User: The target is the large ribosomal subunit protein bL9 from Mycoplasma capricolum subsp. capricolum. Where does this 69-residue minibinder sit on it?

Target sequence: MKVIFLKDVPGQGKKNEIKEVSDGYARNYLLPNQLVKIATNNSVKTLKEHLKADQEEKELAKAQTKQIKKTLEELTLHFKLQTNDDKVFGSISSQDIVNQLKDLHRIELDKKKFIRFKNINKIGINYIKVKLDFGIEAIIKVDVKEV

Starting binder: QEQQQEQQQARIIFIRMLQNLLKQYLKHAKRLRKRARKSGGDKYIRKQLRKVRRKMIKVLRQLKKQQQQ

Model: The binder's two helices lie along a long target helix, from around Glu49 to Glu74, and the first also reaches a patch around the target's Leu104, His105 and Arg106. All structures here are models, so every effect on binding is computed rather than measured.

User: Would you expect mutating the binder's Gln48 to Lys to destabilise the complex?

Model: No, the complex is likely stabilised. Gln48, in the second helix, only grazes the target's Asp54 and Glu57. Lys forms salt bridges with them and rests against the target's Ala53, so a long, positive side chain appears to suit this acidic stretch. This variant becomes the reference, the best design so far, on which further mutations are made.

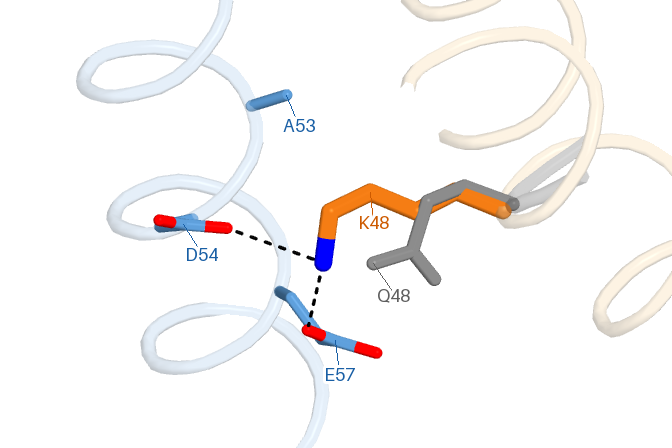
Gln48 to Lys beside the target's Ala53, Asp54 and Glu57, with the old side chain gray, the new one orange and target residues blue. In every panel, a dashed line is a polar contact in that particular model; only those that persist from model to model count as bonds in the text.

User: Should I prioritize a variant with Glu6 to Asp and His28 to Phe?

Model: Yes, predicted binding rises. Both sit in the first helix. Phe28 keeps the histidine's contacts with the target's Glu56 and Leu60 and adds Glu57, while the shorter Asp6 loosens its contact with the target's His78. A nonpolar ring against leucine and the glutamates' carbon chains is a plausible benefit, but the two effects cannot be separated. Both mutations join the reference.

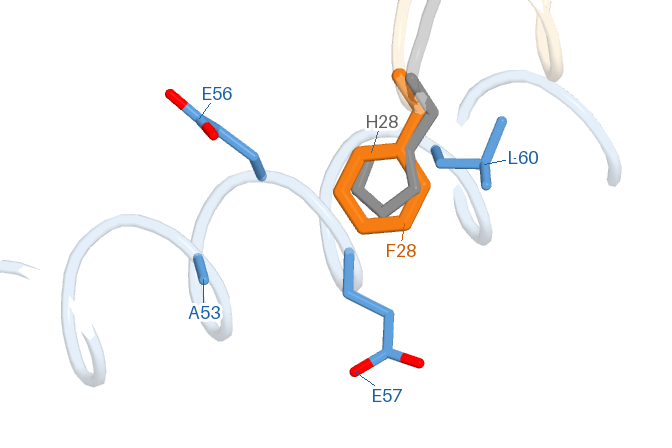
His28 to Phe with the target's Ala53, Glu56, Glu57 and Leu60.

User: What do Asn20 to Ile and Gln24 to Trp together do to affinity?

Model: They reduce predicted affinity, so the reference stands. Midway along the first helix, Asn20 hydrogen-bonds to the target's Gln67, which Ile cannot do with its side chain. Trp24 spreads beyond the target's Ala63 onto Leu60, Gln64 and Gln67. The lost hydrogen bond or the ring's bulk could be responsible.

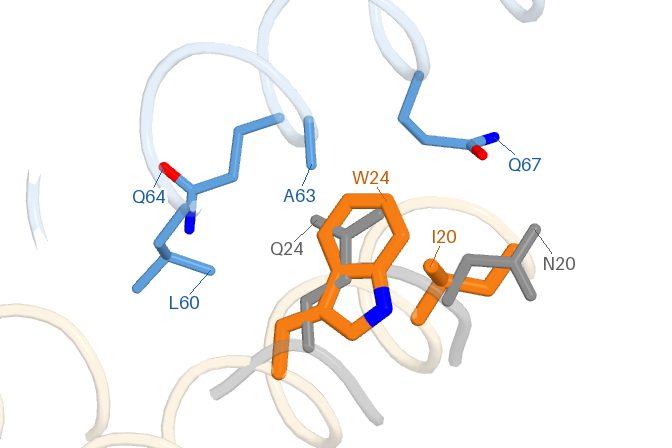
Asn20 to Ile and Gln24 to Trp with the target's Leu60, Ala63, Gln64 and Gln67.

User: Would Ala10 to Leu hurt the binder's grip?

Model: Yes, it is predicted to weaken binding greatly, and is not kept. Ala10, in the first helix, nestles against the target's Leu104 and His105. Leu keeps His105 and reaches the target's Leu75, but both it and the binder's Gln7 lose Leu104. The larger side chain probably prevents the helix from seating closely.

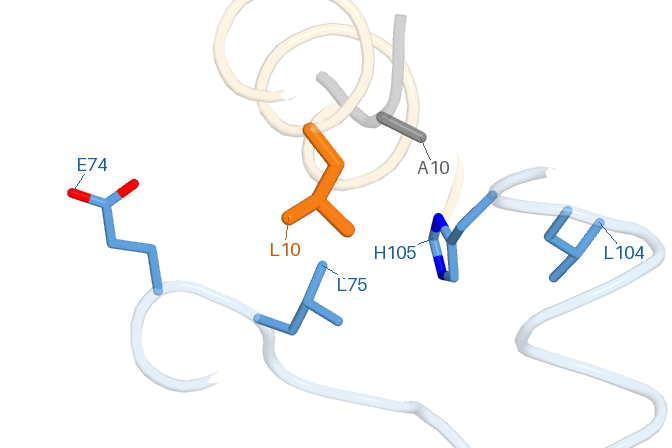
Ala10 to Leu with the target's Glu74, Leu75, Leu104 and His105.

User: Does combining Phe14 to Asp with Gln66 to Trp weaken binding?

Model: Yes, in the models it does, and both are dropped. Phe14 in the first helix and Gln66 in the second lie against the target's Arg106. Asp14 touches the target's His105 instead, forming no salt bridge with the arginine, and Trp66 finds no lasting partner. The binder's Gln7 and Ala10 also leave the target's Leu104. Losing the cover over Arg106 may loosen this end.

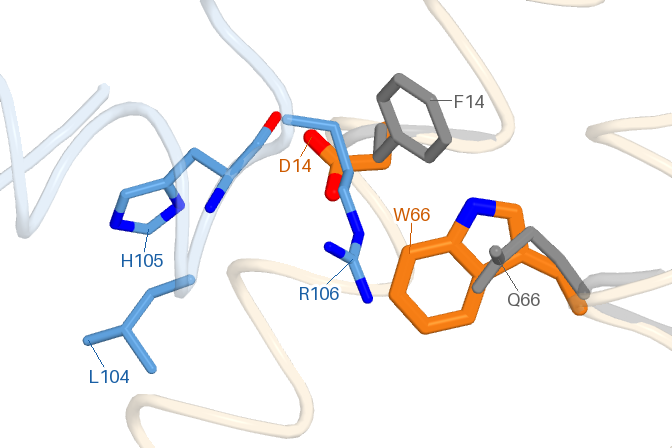
Phe14 to Asp and Gln66 to Trp with the target's Leu104, His105 and Arg106.

User: Would you expect Glu2 to Tyr with Gln24 to Leu to destabilise the complex?

Model: No, the models favor this complex, and it becomes the reference. Glu2, in the binder's opening loop, has no stable contact, whereas Tyr lies against the target's Gln100, Asp103 and Leu104. Leu24 extends the glutamine's contact with the target's Ala63 to Leu60 and Gln64. Both plausibly bury more nonpolar surface, though neither can take the credit alone.

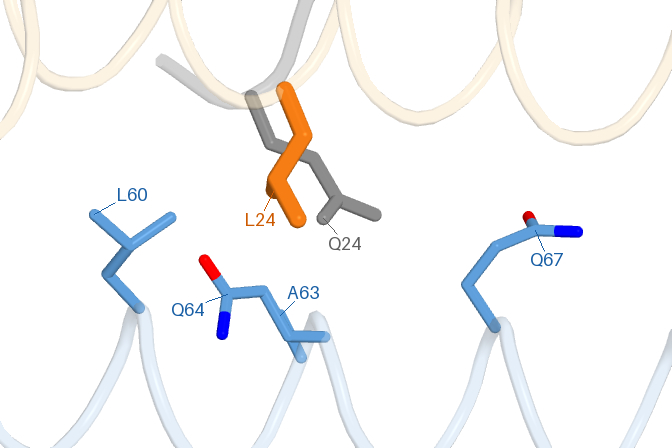
Gln24 to Leu with the target's Leu60, Ala63, Gln64 and Gln67.

User: Should I prioritize Phe14 to Trp with Arg35 to Asp?

Model: No, predicted binding falls sharply, and the reference stays. Arg35, late in the first helix, forms salt bridges with the target's Glu49 and Glu56, while Asp holds no steady contact. Trp14 only brushes the target's Arg106, and the binder's Tyr2 and Ala10 lose the target's Leu104. Both ends of the interface suffer, and this variant cannot apportion the blame.

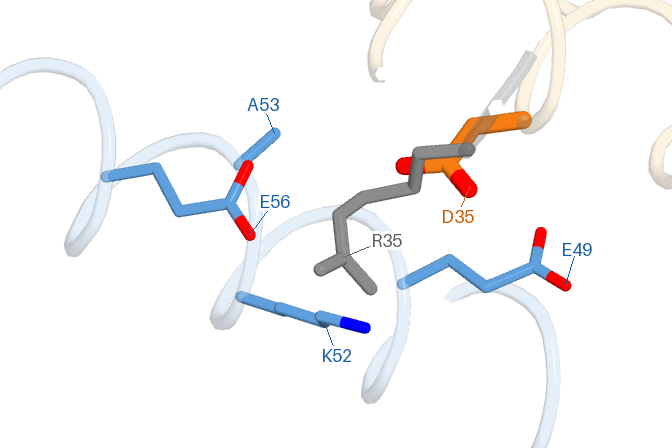
Arg35 to Asp with the target's Glu49, Lys52, Ala53 and Glu56.

User: What does Phe14 to Trp with Gln69 to Glu do to affinity?

Model: It leaves predicted affinity about the same, so neither is adopted. Here Trp14 rests on the target's Arg106 as Phe does. At the binder's tail, Glu69 turns a glancing contact with that arginine into a salt bridge, perhaps too exposed to water to add much.

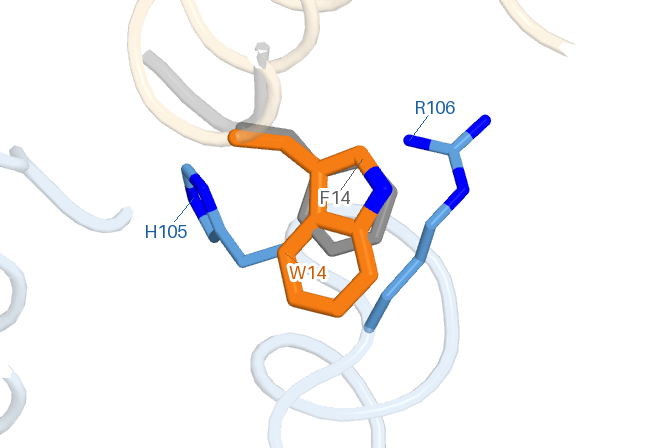
Phe14 to Trp with the target's His105 and Arg106.

User: Would Tyr44 to Asn hurt the grip?

Model: No, modelled binding holds steady, and the reference keeps Tyr. Early in the second helix, Tyr44 lies against the target's His50 and Asp54 and hydrogen-bonds to Asp54. Asn gives up Asp54 but touches and hydrogen-bonds to His50, which may compensate.

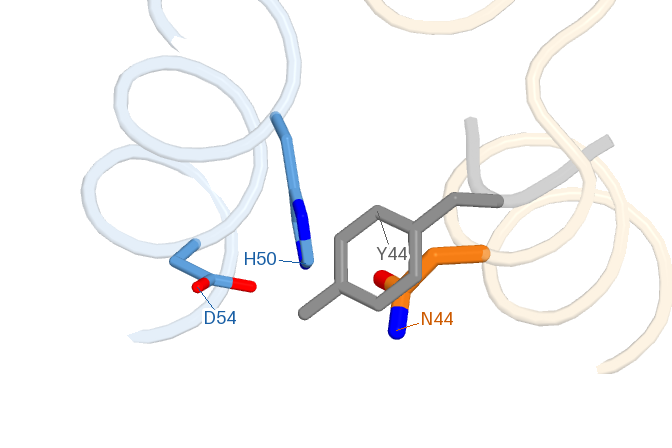
Tyr44 to Asn with the target's His50 and Asp54.

User: Does Gln7 to Glu with Phe14 to Leu weaken binding?

Model: Yes, predicted binding drops steeply, and both are set aside. Glu7, in the first helix, loses the target's Leu104, and Leu14 loses the target's Arg106. The whole binder shifts, with its Tyr2 and Ala10 also leaving Leu104. A new charge beside a leucine, the loss of a flat ring against the arginine, or both could dislodge it.

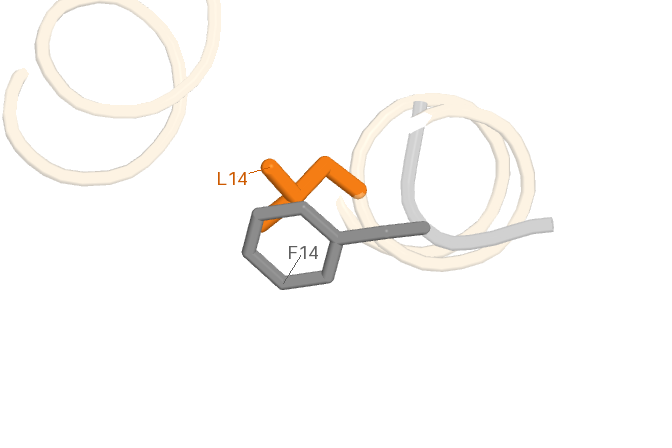
Phe14 to Leu, with the old binder laid onto the new pose and no target residue close enough to draw.

User: Would you expect Arg35 to Asp alone to destabilise the complex?

Model: Yes, it is likely destabilised, so Arg stays. Asp gains a salt bridge with the target's Lys52, but gives up those with Glu49 and Glu56 and puts a negative charge near Glu56. The acidic residues seem to matter more than the lysine here. The predicted loss is smaller than when Trp14 accompanies it.

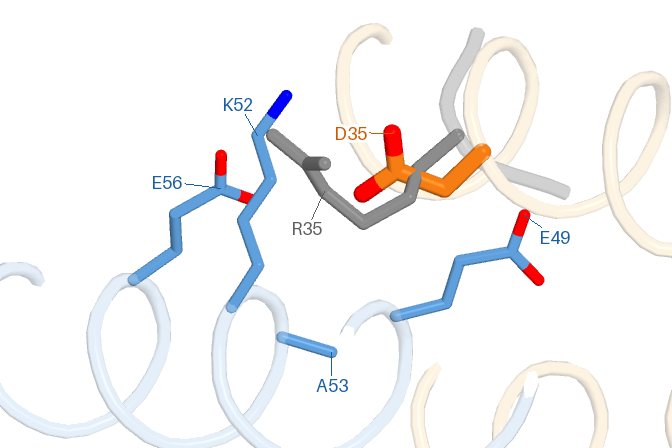
Arg35 to Asp with the target's Glu49, Lys52, Ala53 and Glu56.

User: Should I prioritize Phe14 to Trp with Met17 to Leu?

Model: There is no particular reason to, as predicted binding hardly changes. Trp14 preserves the ring contact with the target's Arg106. One helical turn along, Leu17 keeps the methionine's contacts with the target's Gln67 and Thr71 and adds Ile68. Both look like exchanges of similar chemistry, and the reference stands.

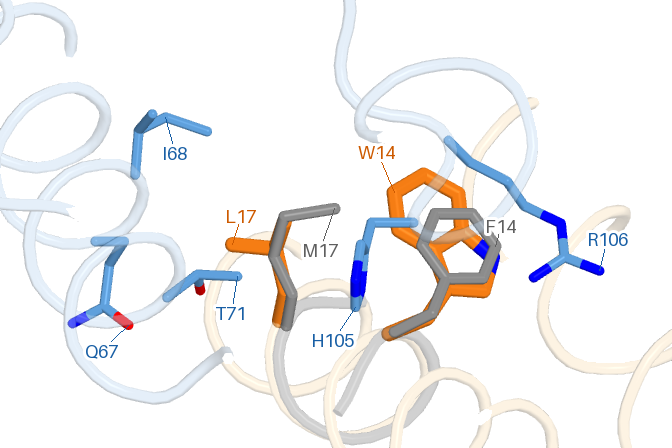
Phe14 to Trp and Met17 to Leu with the target's Gln67, Ile68, Thr71, His105 and Arg106.

User: What do Lys58 to Gln and Gln69 to Glu do to affinity?

Model: They leave computed affinity roughly where it is, and are not carried forward. Position 58, in the second helix, has no lasting target contact with either side chain. Glu69 again forms a salt bridge with the target's Arg106 without an evident gain, as might be expected of a mobile chain end.

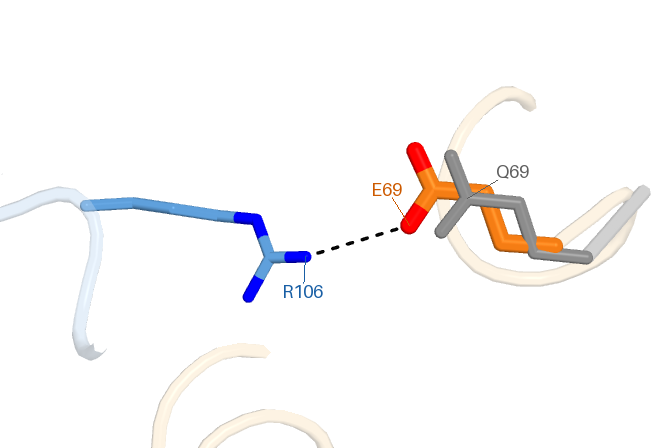
Gln69 to Glu with the target's Arg106.

User: Would Ile13 to Leu with Phe14 to Tyr hurt the grip?

Model: No, binding is expected to hold, and the reference is unchanged. In the first helix, Leu13 retains the isoleucine's nonpolar contact with the target's Leu75 and adds Glu74. Tyr14 lies on the target's Arg106 like Phe, suggesting that the ring matters more than its hydroxyl.

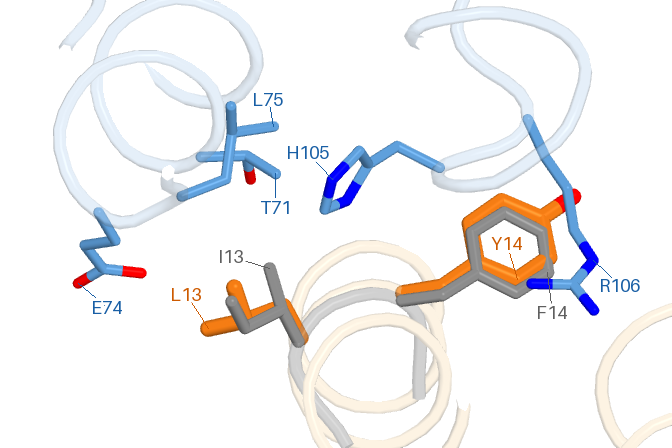
Ile13 to Leu and Phe14 to Tyr with the target's Thr71, Glu74, Leu75, His105 and Arg106.

User: Does Met17 to Leu alone weaken binding?

Model: No, predicted binding looks unaffected, so Met remains. Leu again adds the target's Ile68 to Gln67 and Thr71. Either medium-sized nonpolar side chain seems to fill this spot adequately.

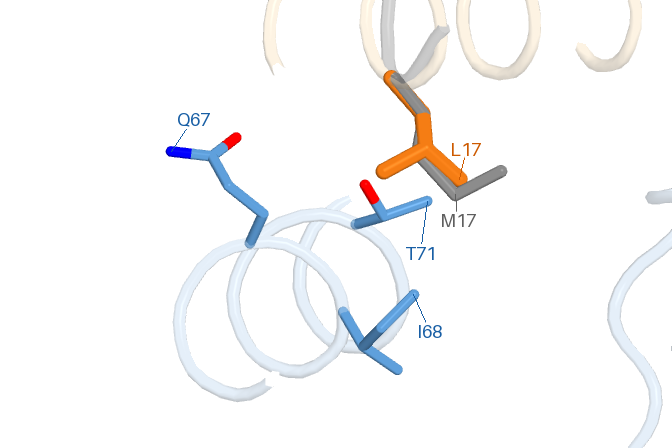
Met17 to Leu with the target's Gln67, Ile68 and Thr71.

User: Would you expect Phe14 to Tyr with Leu24 to Arg to destabilise the complex?

Model: Yes, it is likely destabilised, and neither is kept. Tyr14 stays on the target's Arg106. Arg24 still touches the target's Leu60 and Ala63 and gains hydrogen bonds to Gln64 and Gln67, but the binder's Asn20 and Leu21 no longer pack against Gln67, and its Ile13 leaves the target's Leu75. Since Tyr14 is tolerated alongside Leu13, the long, charged arginine is the likelier cause.

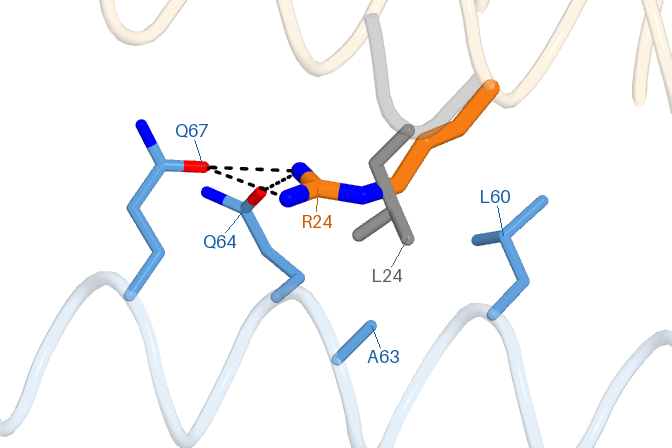
Leu24 to Arg with the target's Leu60, Ala63, Gln64 and Gln67.

User: Which design is best overall?

Model: The one carrying Glu2 to Tyr, Glu6 to Asp, Gln24 to Leu, His28 to Phe and Gln48 to Lys. It is predicted to bind far better than the start, with a confidently modelled interface.

Final binder: QYQQQDQQQARIIFIRMLQNLLKLYLKFAKRLRKRARKSGGDKYIRKKLRKVRRKMIKVLRQLKKQQQQ

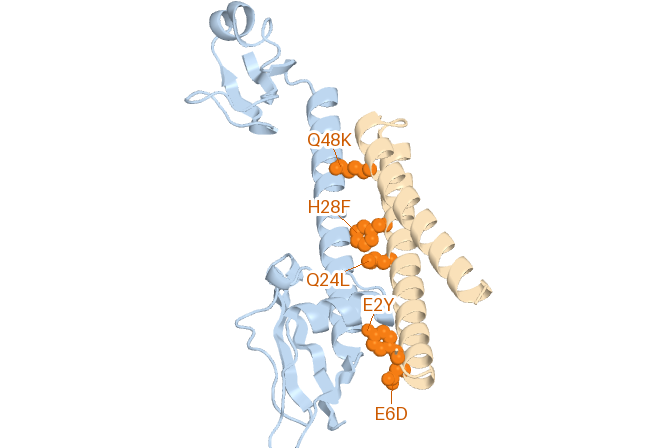
The whole final complex, with the target pale blue, the binder pale orange and side chains that differ from the start as orange spheres.

User: What does this target want from a binder?

Model: Along the target's acidic stretch, the predictions favor long, positive side chains: the binder's Arg35 facing Glu49 and Glu56, and its Lys48 facing Asp54 and Glu57. Around the target's Leu60, they favor designs with the nonpolar Leu24 and Phe28, and with Asn20 hydrogen-bonding to the target's Gln67. At the target's Leu104 and Arg106, they favor a small Ala10 and an aromatic ring at binder position 14, supported by Tyr2 and Gln7. Much of the evidence for these last two regions comes from paired mutations.

Binder positions 13, 17 and 44 accept the substitutions tried, and an extra salt bridge at the tail brings no predicted gain. The models argue most directly against bulk at position 10 and negative charge at 35. More tentatively, they argue against Trp or Arg at 24, Ile at 20, Glu at 7 and losing the ring at 14.